The target is a bacterial transposase, possibly a single domain of it.

Target sequence: MILPSKHLREDRALITIGAEVLQLLREPKTVSRLWSETKRRRDTATPITYDWFVLALDLLFAMGLIAFERGKVQKTRSAT

Starting nanobody, numbered sequentially along the chain: EVQLVESGGGLVQAGGSLRLSCVASGILSDDHILAWYRQPPGNERDWVATIDGIATMYADSVKGRFTVSRDNAKNTLYLQMNSLEPEDTATYYCWDFNRDIWGQGTLVTVSS

The two are predicted to dock like this:
Amino acid sequence: MILPSKHLREDRALITIGAEVLQLLREPKTVSRLWSETKRRRDTATPITYDWFVLALDLLFAMGLIAFERGKVQKTRSAT
Amino acid sequence: EVQLVESGGGLVQAGGSLRLSCVASGILSDDHILAWYRQPPGNERDWVATIDGIATMYADSVKGRFTVSRDNAKNTLYLQMNSLEPEDTATYYCWDFNRDIWGQGTLVTVSS
């Protein structure tokens, strides 16, 4: 997997984006709703693209912290 | 081919500390995302901590007690474990997300 140059800024690190997504998962949510909420929480000085958001979801899934069920993303036991 | 080798496990009394190491046999790229997992006896492998550049994230059960770090010059990932509890007893594994490779594990046993 080819990843963007993340070492320049902590706020752009995939794991940081992943942590923000986990905070939003108080209940199961669709990918599109998570994207909208993640984007809204970031100001214009620290924007992320949809591609980076998807990579962060891929990371969380590989880490075993989220699962996809019935069209929605939810936290696993390991994330709590 | 890159391999990961964990070391530093052993028997320690509750309240004690251990430092685990995970040494890569090749270059450990500074942009790789690295993690520690643990598998308690008879249980599933659980996530412990992840490092991504200077960013870190920890499982709630280890926050404030464990610290993940890396030394890229030595191709080594570390886990400093303080205030150990019997529930921390497990085989600890390192994982490189970018290569999807795992070490063989190092056993930590915490006695009460």

Nothing here is measured; the structures and all effects on binding are computed predictions.

## Variant 1: H32Y/D52S

The starting nanobody is our parent sequence until a variant betters it. Its His32, in CDR1, has no stable target contact, while Asp52, in CDR2, hydrogen-bonds to the backbone of target Leu14 and Ile15 and rests against Ile15. Relative to this parent, H32Y/D52S lowers predicted affinity.

Tyr32 stays unengaged. Ser52 still touches target Ile15, now joined by binder Ile33, but the hydrogen bonds are gone, which is the likeliest cost.

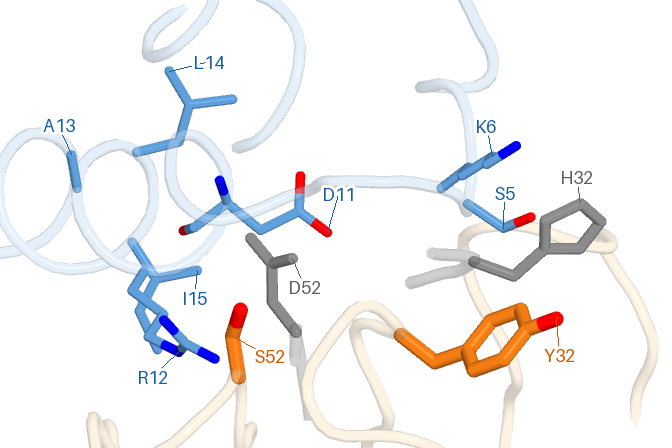
D52S and H32Y near target Ala13, Leu14 and Ile15, with old side chains gray, new ones orange and target residues blue. Dashes in these pictures mark polar contacts in a single prediction; the description keeps to bonds found in a majority of the models.

## Variant 2: D52S/G53R

Serine again replaces the hydrogen-bonding Asp52, and arginine replaces neighbouring Gly53, which has no regular target partner. The modelled interface binds far worse. No reliable pose emerges; a bulky residue in place of glycine may strain CDR2, compounding the loss of the aspartate.

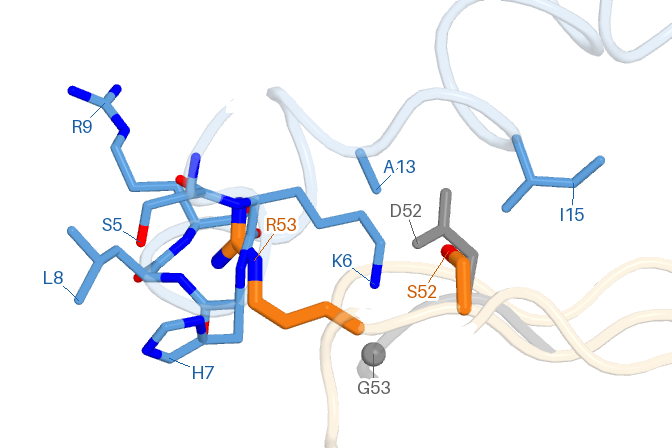
D52S/G53R overlaid on the parent pose, near target Lys6, His7, Leu8 and Ile15.

## Variant 3: I54D/F97H

Binder Ile54 lies against target Glu10, and Phe97, in CDR3, covers the target's helical Leu59 and Ala62. With I54D/F97H in place, the binder is predicted to fall far short of the parent. Its placement is uncertain. Asp54 might repel Glu10, and histidine may be too polar for the hydrophobic patch.

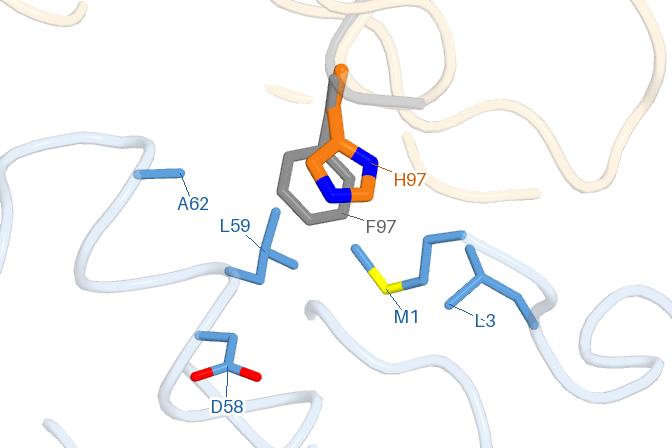
F97H superimposed on the parent pose, beside target Asp58, Leu59 and Ala62.

## Variant 4: H32D/D52F

These substitutions replace the binder's unengaged His32 and its backbone-binding Asp52. Computed binding worsens sharply, leaving no dependable pose. Phenylalanine cannot reproduce the aspartate's hydrogen bonds and may crowd the site, though Asp32 could also contribute.

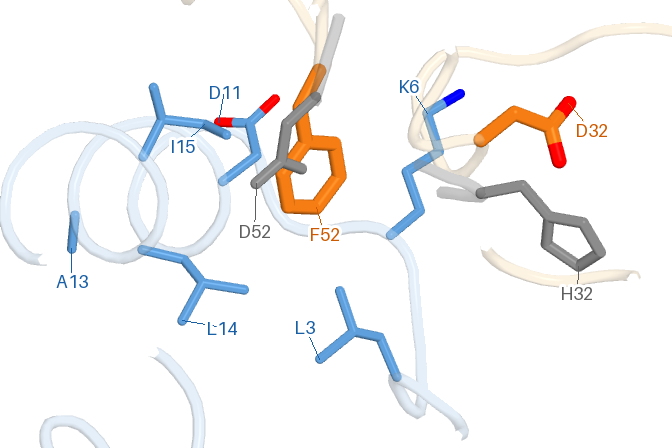
D52F and H32D with target Lys6, Asp11, Leu14 and Ile15.

## Variant 5: T50M

Thr50, in CDR2, sits against target Ile15 and Met63. Modelled in the complex, T50M is a much weaker binder. Met50 keeps both partners and also reaches target Leu59, so the contacts alone do not explain the drop. Perhaps the longer side chain overfills the space.

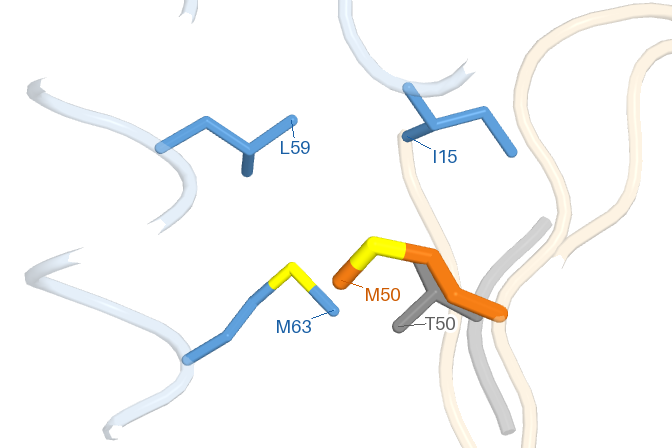
T50M among target Ile15, Leu59 and Met63.

## Variant 6: F97L

Here only binder Phe97 changes, the ring lying over target Leu59 and Ala62. Compared with the parent, F97L shows a large loss of predicted affinity. The binder cannot be placed reliably. Since leucine is also hydrophobic, the site probably needs the ring's size or flat face.

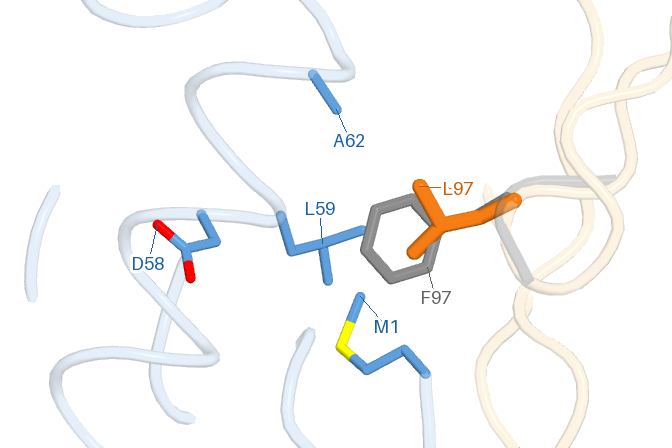
F97L laid onto the parent pose, near target Leu59 and Ala62.

## Variant 7: D30E/F97D

Asp30, in CDR1, has no persistent contact, whereas Phe97 meets target Leu59 and Ala62. Against the parent baseline, D30E/F97D greatly lowers computed affinity. The pose is unresolved, but a charge on that nonpolar patch, close to target Asp58, is the more plausible cause.

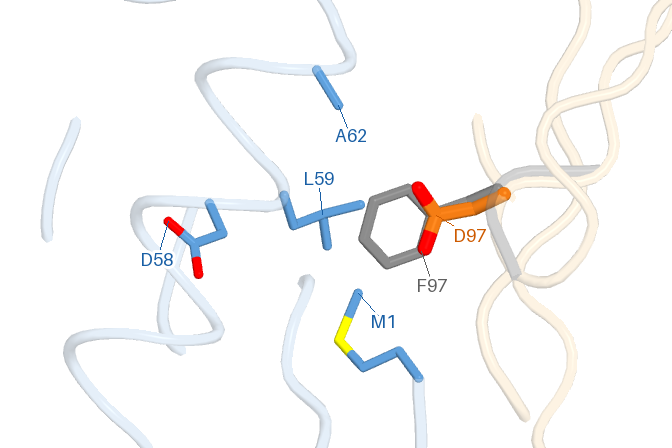
F97D overlaid on the parent pose, with target Asp58, Leu59 and Ala62.

## Variant 8: D31E/N98D

Neither Asp31 in CDR1 nor Asn98 in CDR3 consistently touches the target. For D31E/N98D, the interface is predicted to bind far worse. There is no trustworthy pose, and the parent's contacts offer no explanation. A new charge beside binder Phe97 might unsettle CDR3.

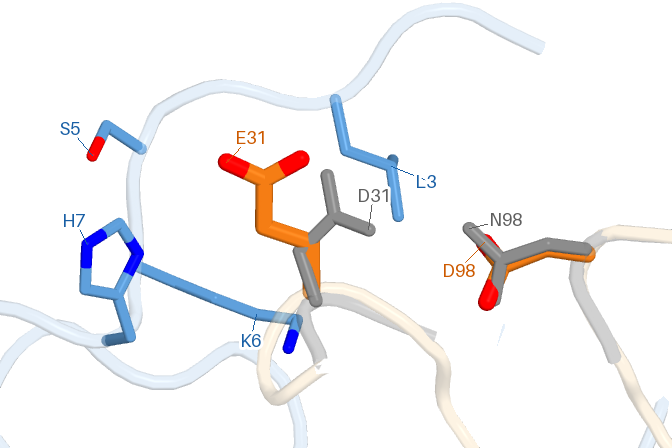
D31E/N98D placed on the parent pose, near target Leu3, Ser5, Lys6 and His7.

## Variant 9: I54L

Ile54, in CDR2, leans on target Glu10. With I54L, the binder is predicted to outbind the parent, and it becomes the new parent sequence. Leu54 only grazes Glu10, so extra contact does not account for the gain.

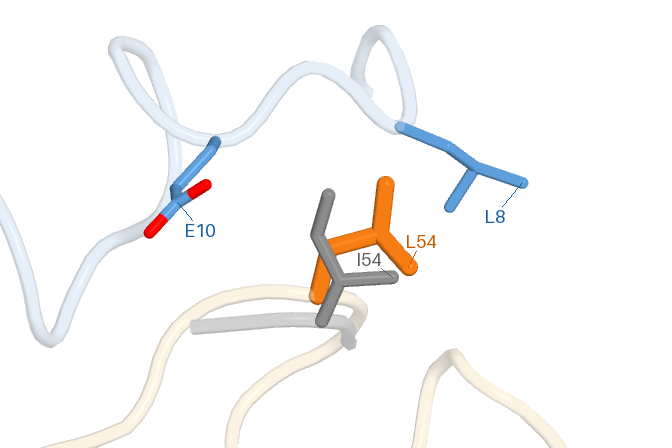
I54L beside target Leu8 and Glu10.

## Variant 10: M57L/F97Y

Met57, in CDR2, runs along the target helix bearing Ile15, Ala19 and Leu22, while binder Phe97 covers target Leu59 and Ala62. Predicted binding improves, and both substitutions join I54L in the parent sequence.

Leu57 keeps target Ile15 and Ala19 but gives up Leu22, and Tyr97 retains the phenylalanine's partners. Leucine may sit more rigidly than methionine, and tyrosine preserves the aromatic face, but neither can be credited separately.

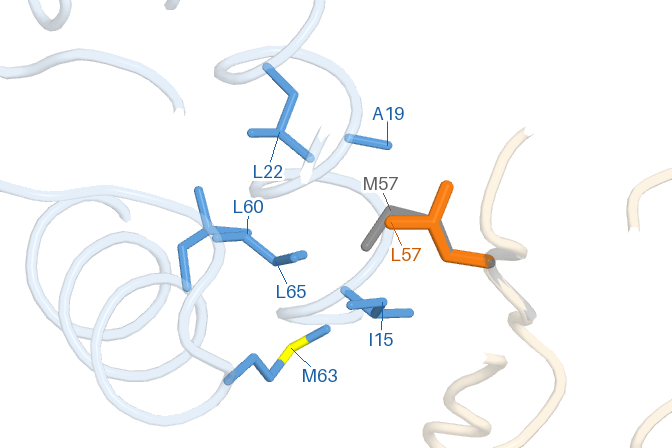
M57L with target Ile15, Ala19 and Leu22.

## Variant 11: L54I

Binder Leu54, which now brushes target His7 and Glu10, reverts to isoleucine. The modelled variant seems no different as a binder, so leucine stays. Ile54 rests on Glu10 again. Leucine's earlier advantage may depend on the surrounding sequence, or may not be robust.

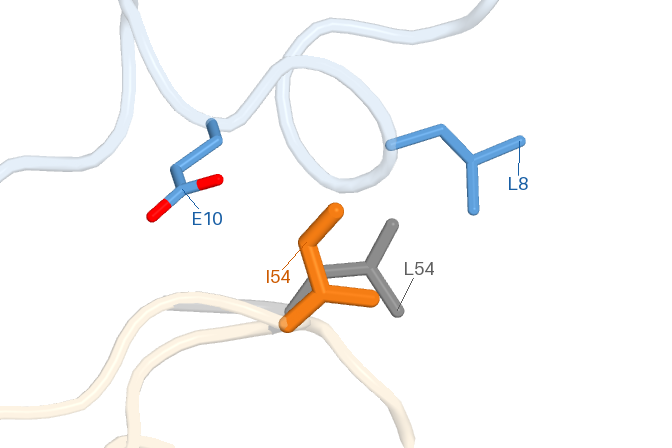
L54I beside target Leu8 and Glu10.

## Variant 12: A55P

Ala55, in CDR2, lightly touches target Glu10, Ala13, Ile15 and Thr16. Next to the parent, A55P shows a steep loss of computed affinity. No convincing pose remains. Proline restricts the backbone and removes its amide hydrogen, which could distort the loop carrying binder Asp52.

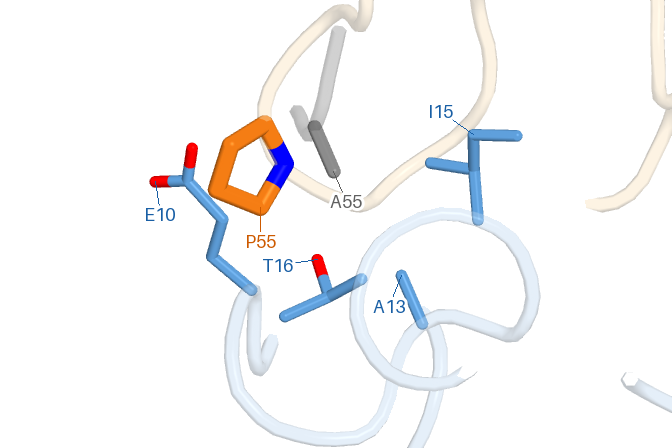
A55P superimposed on the parent pose, near target Glu10, Ala13, Ile15 and Thr16.

## Variant 13: D52S

Binder Asp52 lies against target Ala13 and Ile15 and hydrogen-bonds to the backbone of Leu14 and Ile15. On its own, D52S lowers predicted affinity from the parent's level.

Ser52 keeps only the nonpolar contact with Ile15. Binder Ile33 loses target Leu14, while binder Asp60 picks up target Thr80. This isolates the aspartate's contribution: its carboxylate probably accepts hydrogen bonds from backbone amides that serine cannot reach.

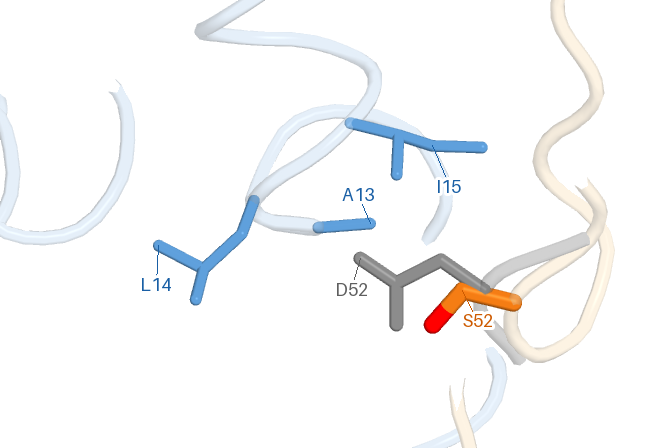
D52S at target Ala13, Leu14 and Ile15.

## Variant 14: I33Y/L57P

Ile33, in CDR1, bridges target Leu14 and Leu59, and binder Leu57 meets target Ile15 and Ala19. With I33Y/L57P, the computed interface binds much worse and has no settled geometry. Tyrosine may be too large between the target leucines, proline may disrupt the binder's strand, or both.

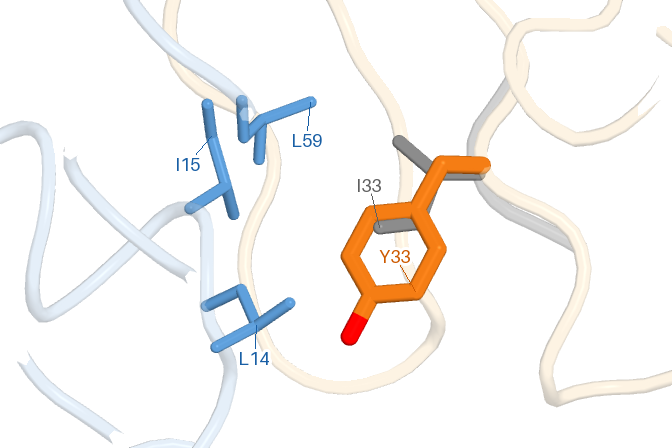
I33Y laid onto the parent pose, among target Leu14, Ile15 and Leu59.

## Variant 15: L54F

Binder Leu54 only skims target His7 and Glu10. With L54F, the binder is expected to match the parent, which is retained. Phe54 settles against Glu10, suggesting that there is room for a ring here but little to gain from it.

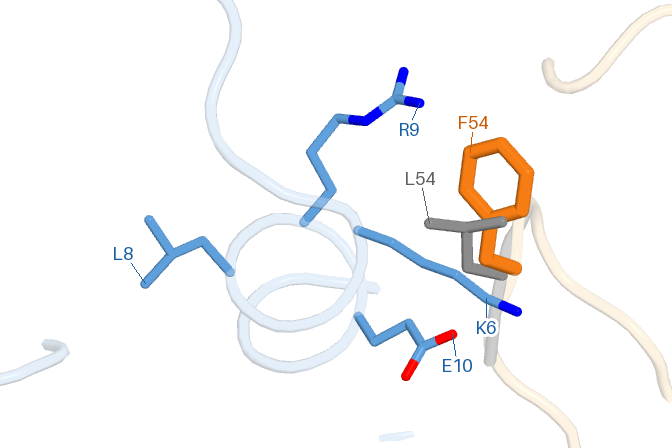
L54F near target Lys6, Leu8, Arg9 and Glu10.

## Variant 16: D31T/L54Y

Binder Asp31 has no stable partner, and Leu54 makes glancing contact with target His7 and Glu10. Predicted binding with D31T/L54Y worsens.

Thr31 reaches target His7, Tyr54 spreads over target Leu8, Arg9 and Glu10, and binder Asp60 meets target Thr80. However, binder Asp52 loses its hydrogen bonds to the target backbone, and Leu57 leaves target Ile15. The new peripheral contacts seem to come at the expense of more valuable central ones.

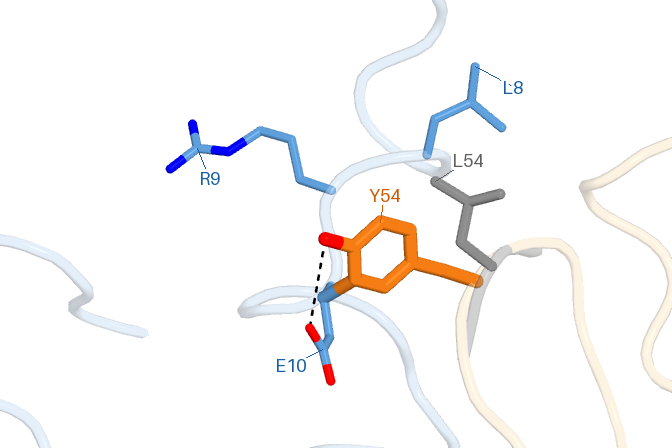
L54Y with target Leu8, Arg9 and Glu10.

## Variant 17: D30P

Asp30, in CDR1, makes no lasting target contact. In the modelled complex, D30P binds about as well as the parent and is not adopted. Pro30 is equally unengaged, and the loop apparently tolerates its rigidity.

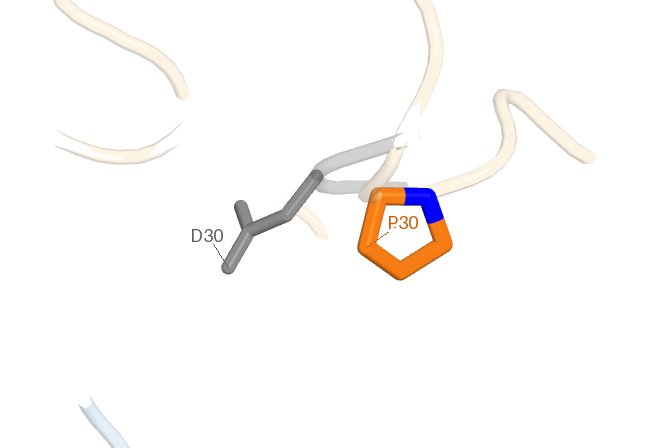
D30P, with no target residue close enough to draw.

## Variant 18: D30L

The same unengaged binder Asp30 becomes leucine. Compared with the parent, D30L shows essentially no change in predicted affinity, and aspartate stays. Leu30 brushes target His7 and Leu8, probably too lightly to matter.

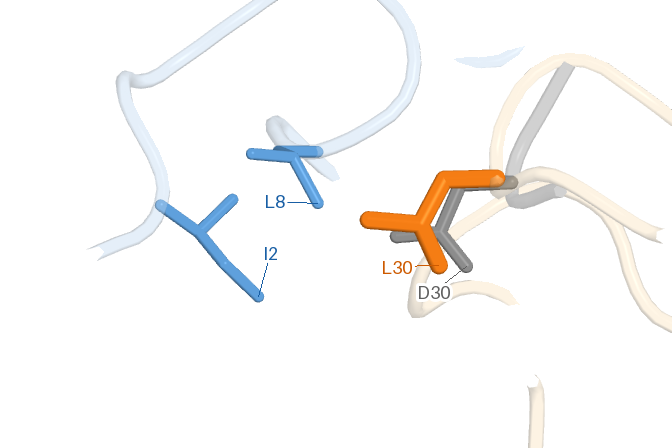
D30L near target Ile2 and Leu8.

## Variant 19: D31A

Binder Asp31, also without a regular contact, is trimmed to alanine. D31A keeps computed affinity at baseline and is not carried forward. Ala31 finds no partner either, so the carboxylate appears dispensable.

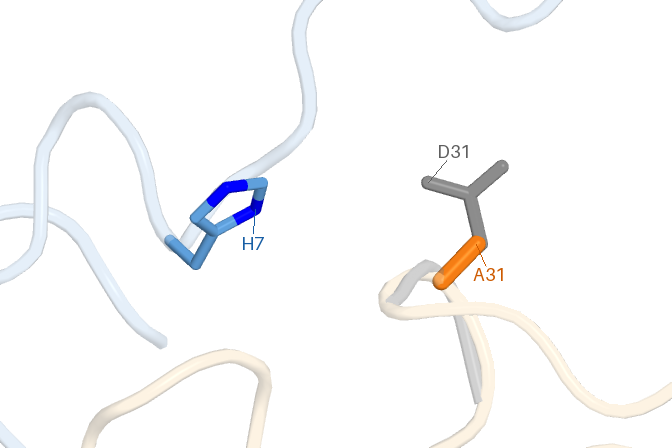
D31A near target His7.

## What the target wants

The best design carries I54L/M57L/F97Y. It is predicted to bind far better than the starting nanobody, through a confidently modelled interface.

Final sequence: EVQLVESGGGLVQAGGSLRLSCVASGILSDDHILAWYRQPPGNERDWVATIDGLATLYADSVKGRFTVSRDNAKNTLYLQMNSLEPEDTATYYCWDYNRDIWGQGTLVTVSS

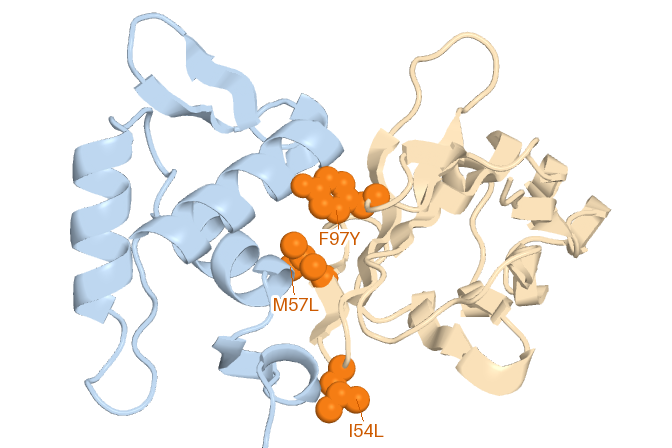
The whole final complex, with the target pale blue, the binder pale orange and the I54L/M57L/F97Y side chains as orange spheres.

The predictions favor a largely hydrophobic face anchored by hydrogen bonds to the target backbone. Binder position 52 needs aspartate, among the residues tried, to hold target Leu14 and Ile15. Position 97 needs phenylalanine or tyrosine over target Leu59 and Ala62. Around target Ile15, the models favor compact Thr50 and a nonpolar residue such as Leu57, with binder Ile33 bridging target Leu14 and Leu59.

The binder's framework Tyr37 and Trp47, with CDR3 Trp95, surround target Met63, and Tyr37 hydrogen-bonds to its backbone. These positions are never varied, so their importance is inferred from contacts alone.

The binder's edges are more forgiving: position 54 accepts leucine, isoleucine or phenylalanine, and the single substitutions at 30 and 31 are neutral. The predictions argue against methionine at 50, proline at 55, loss of the six-membered ring at 97, and peripheral contacts gained at the cost of Asp52's hydrogen bonds.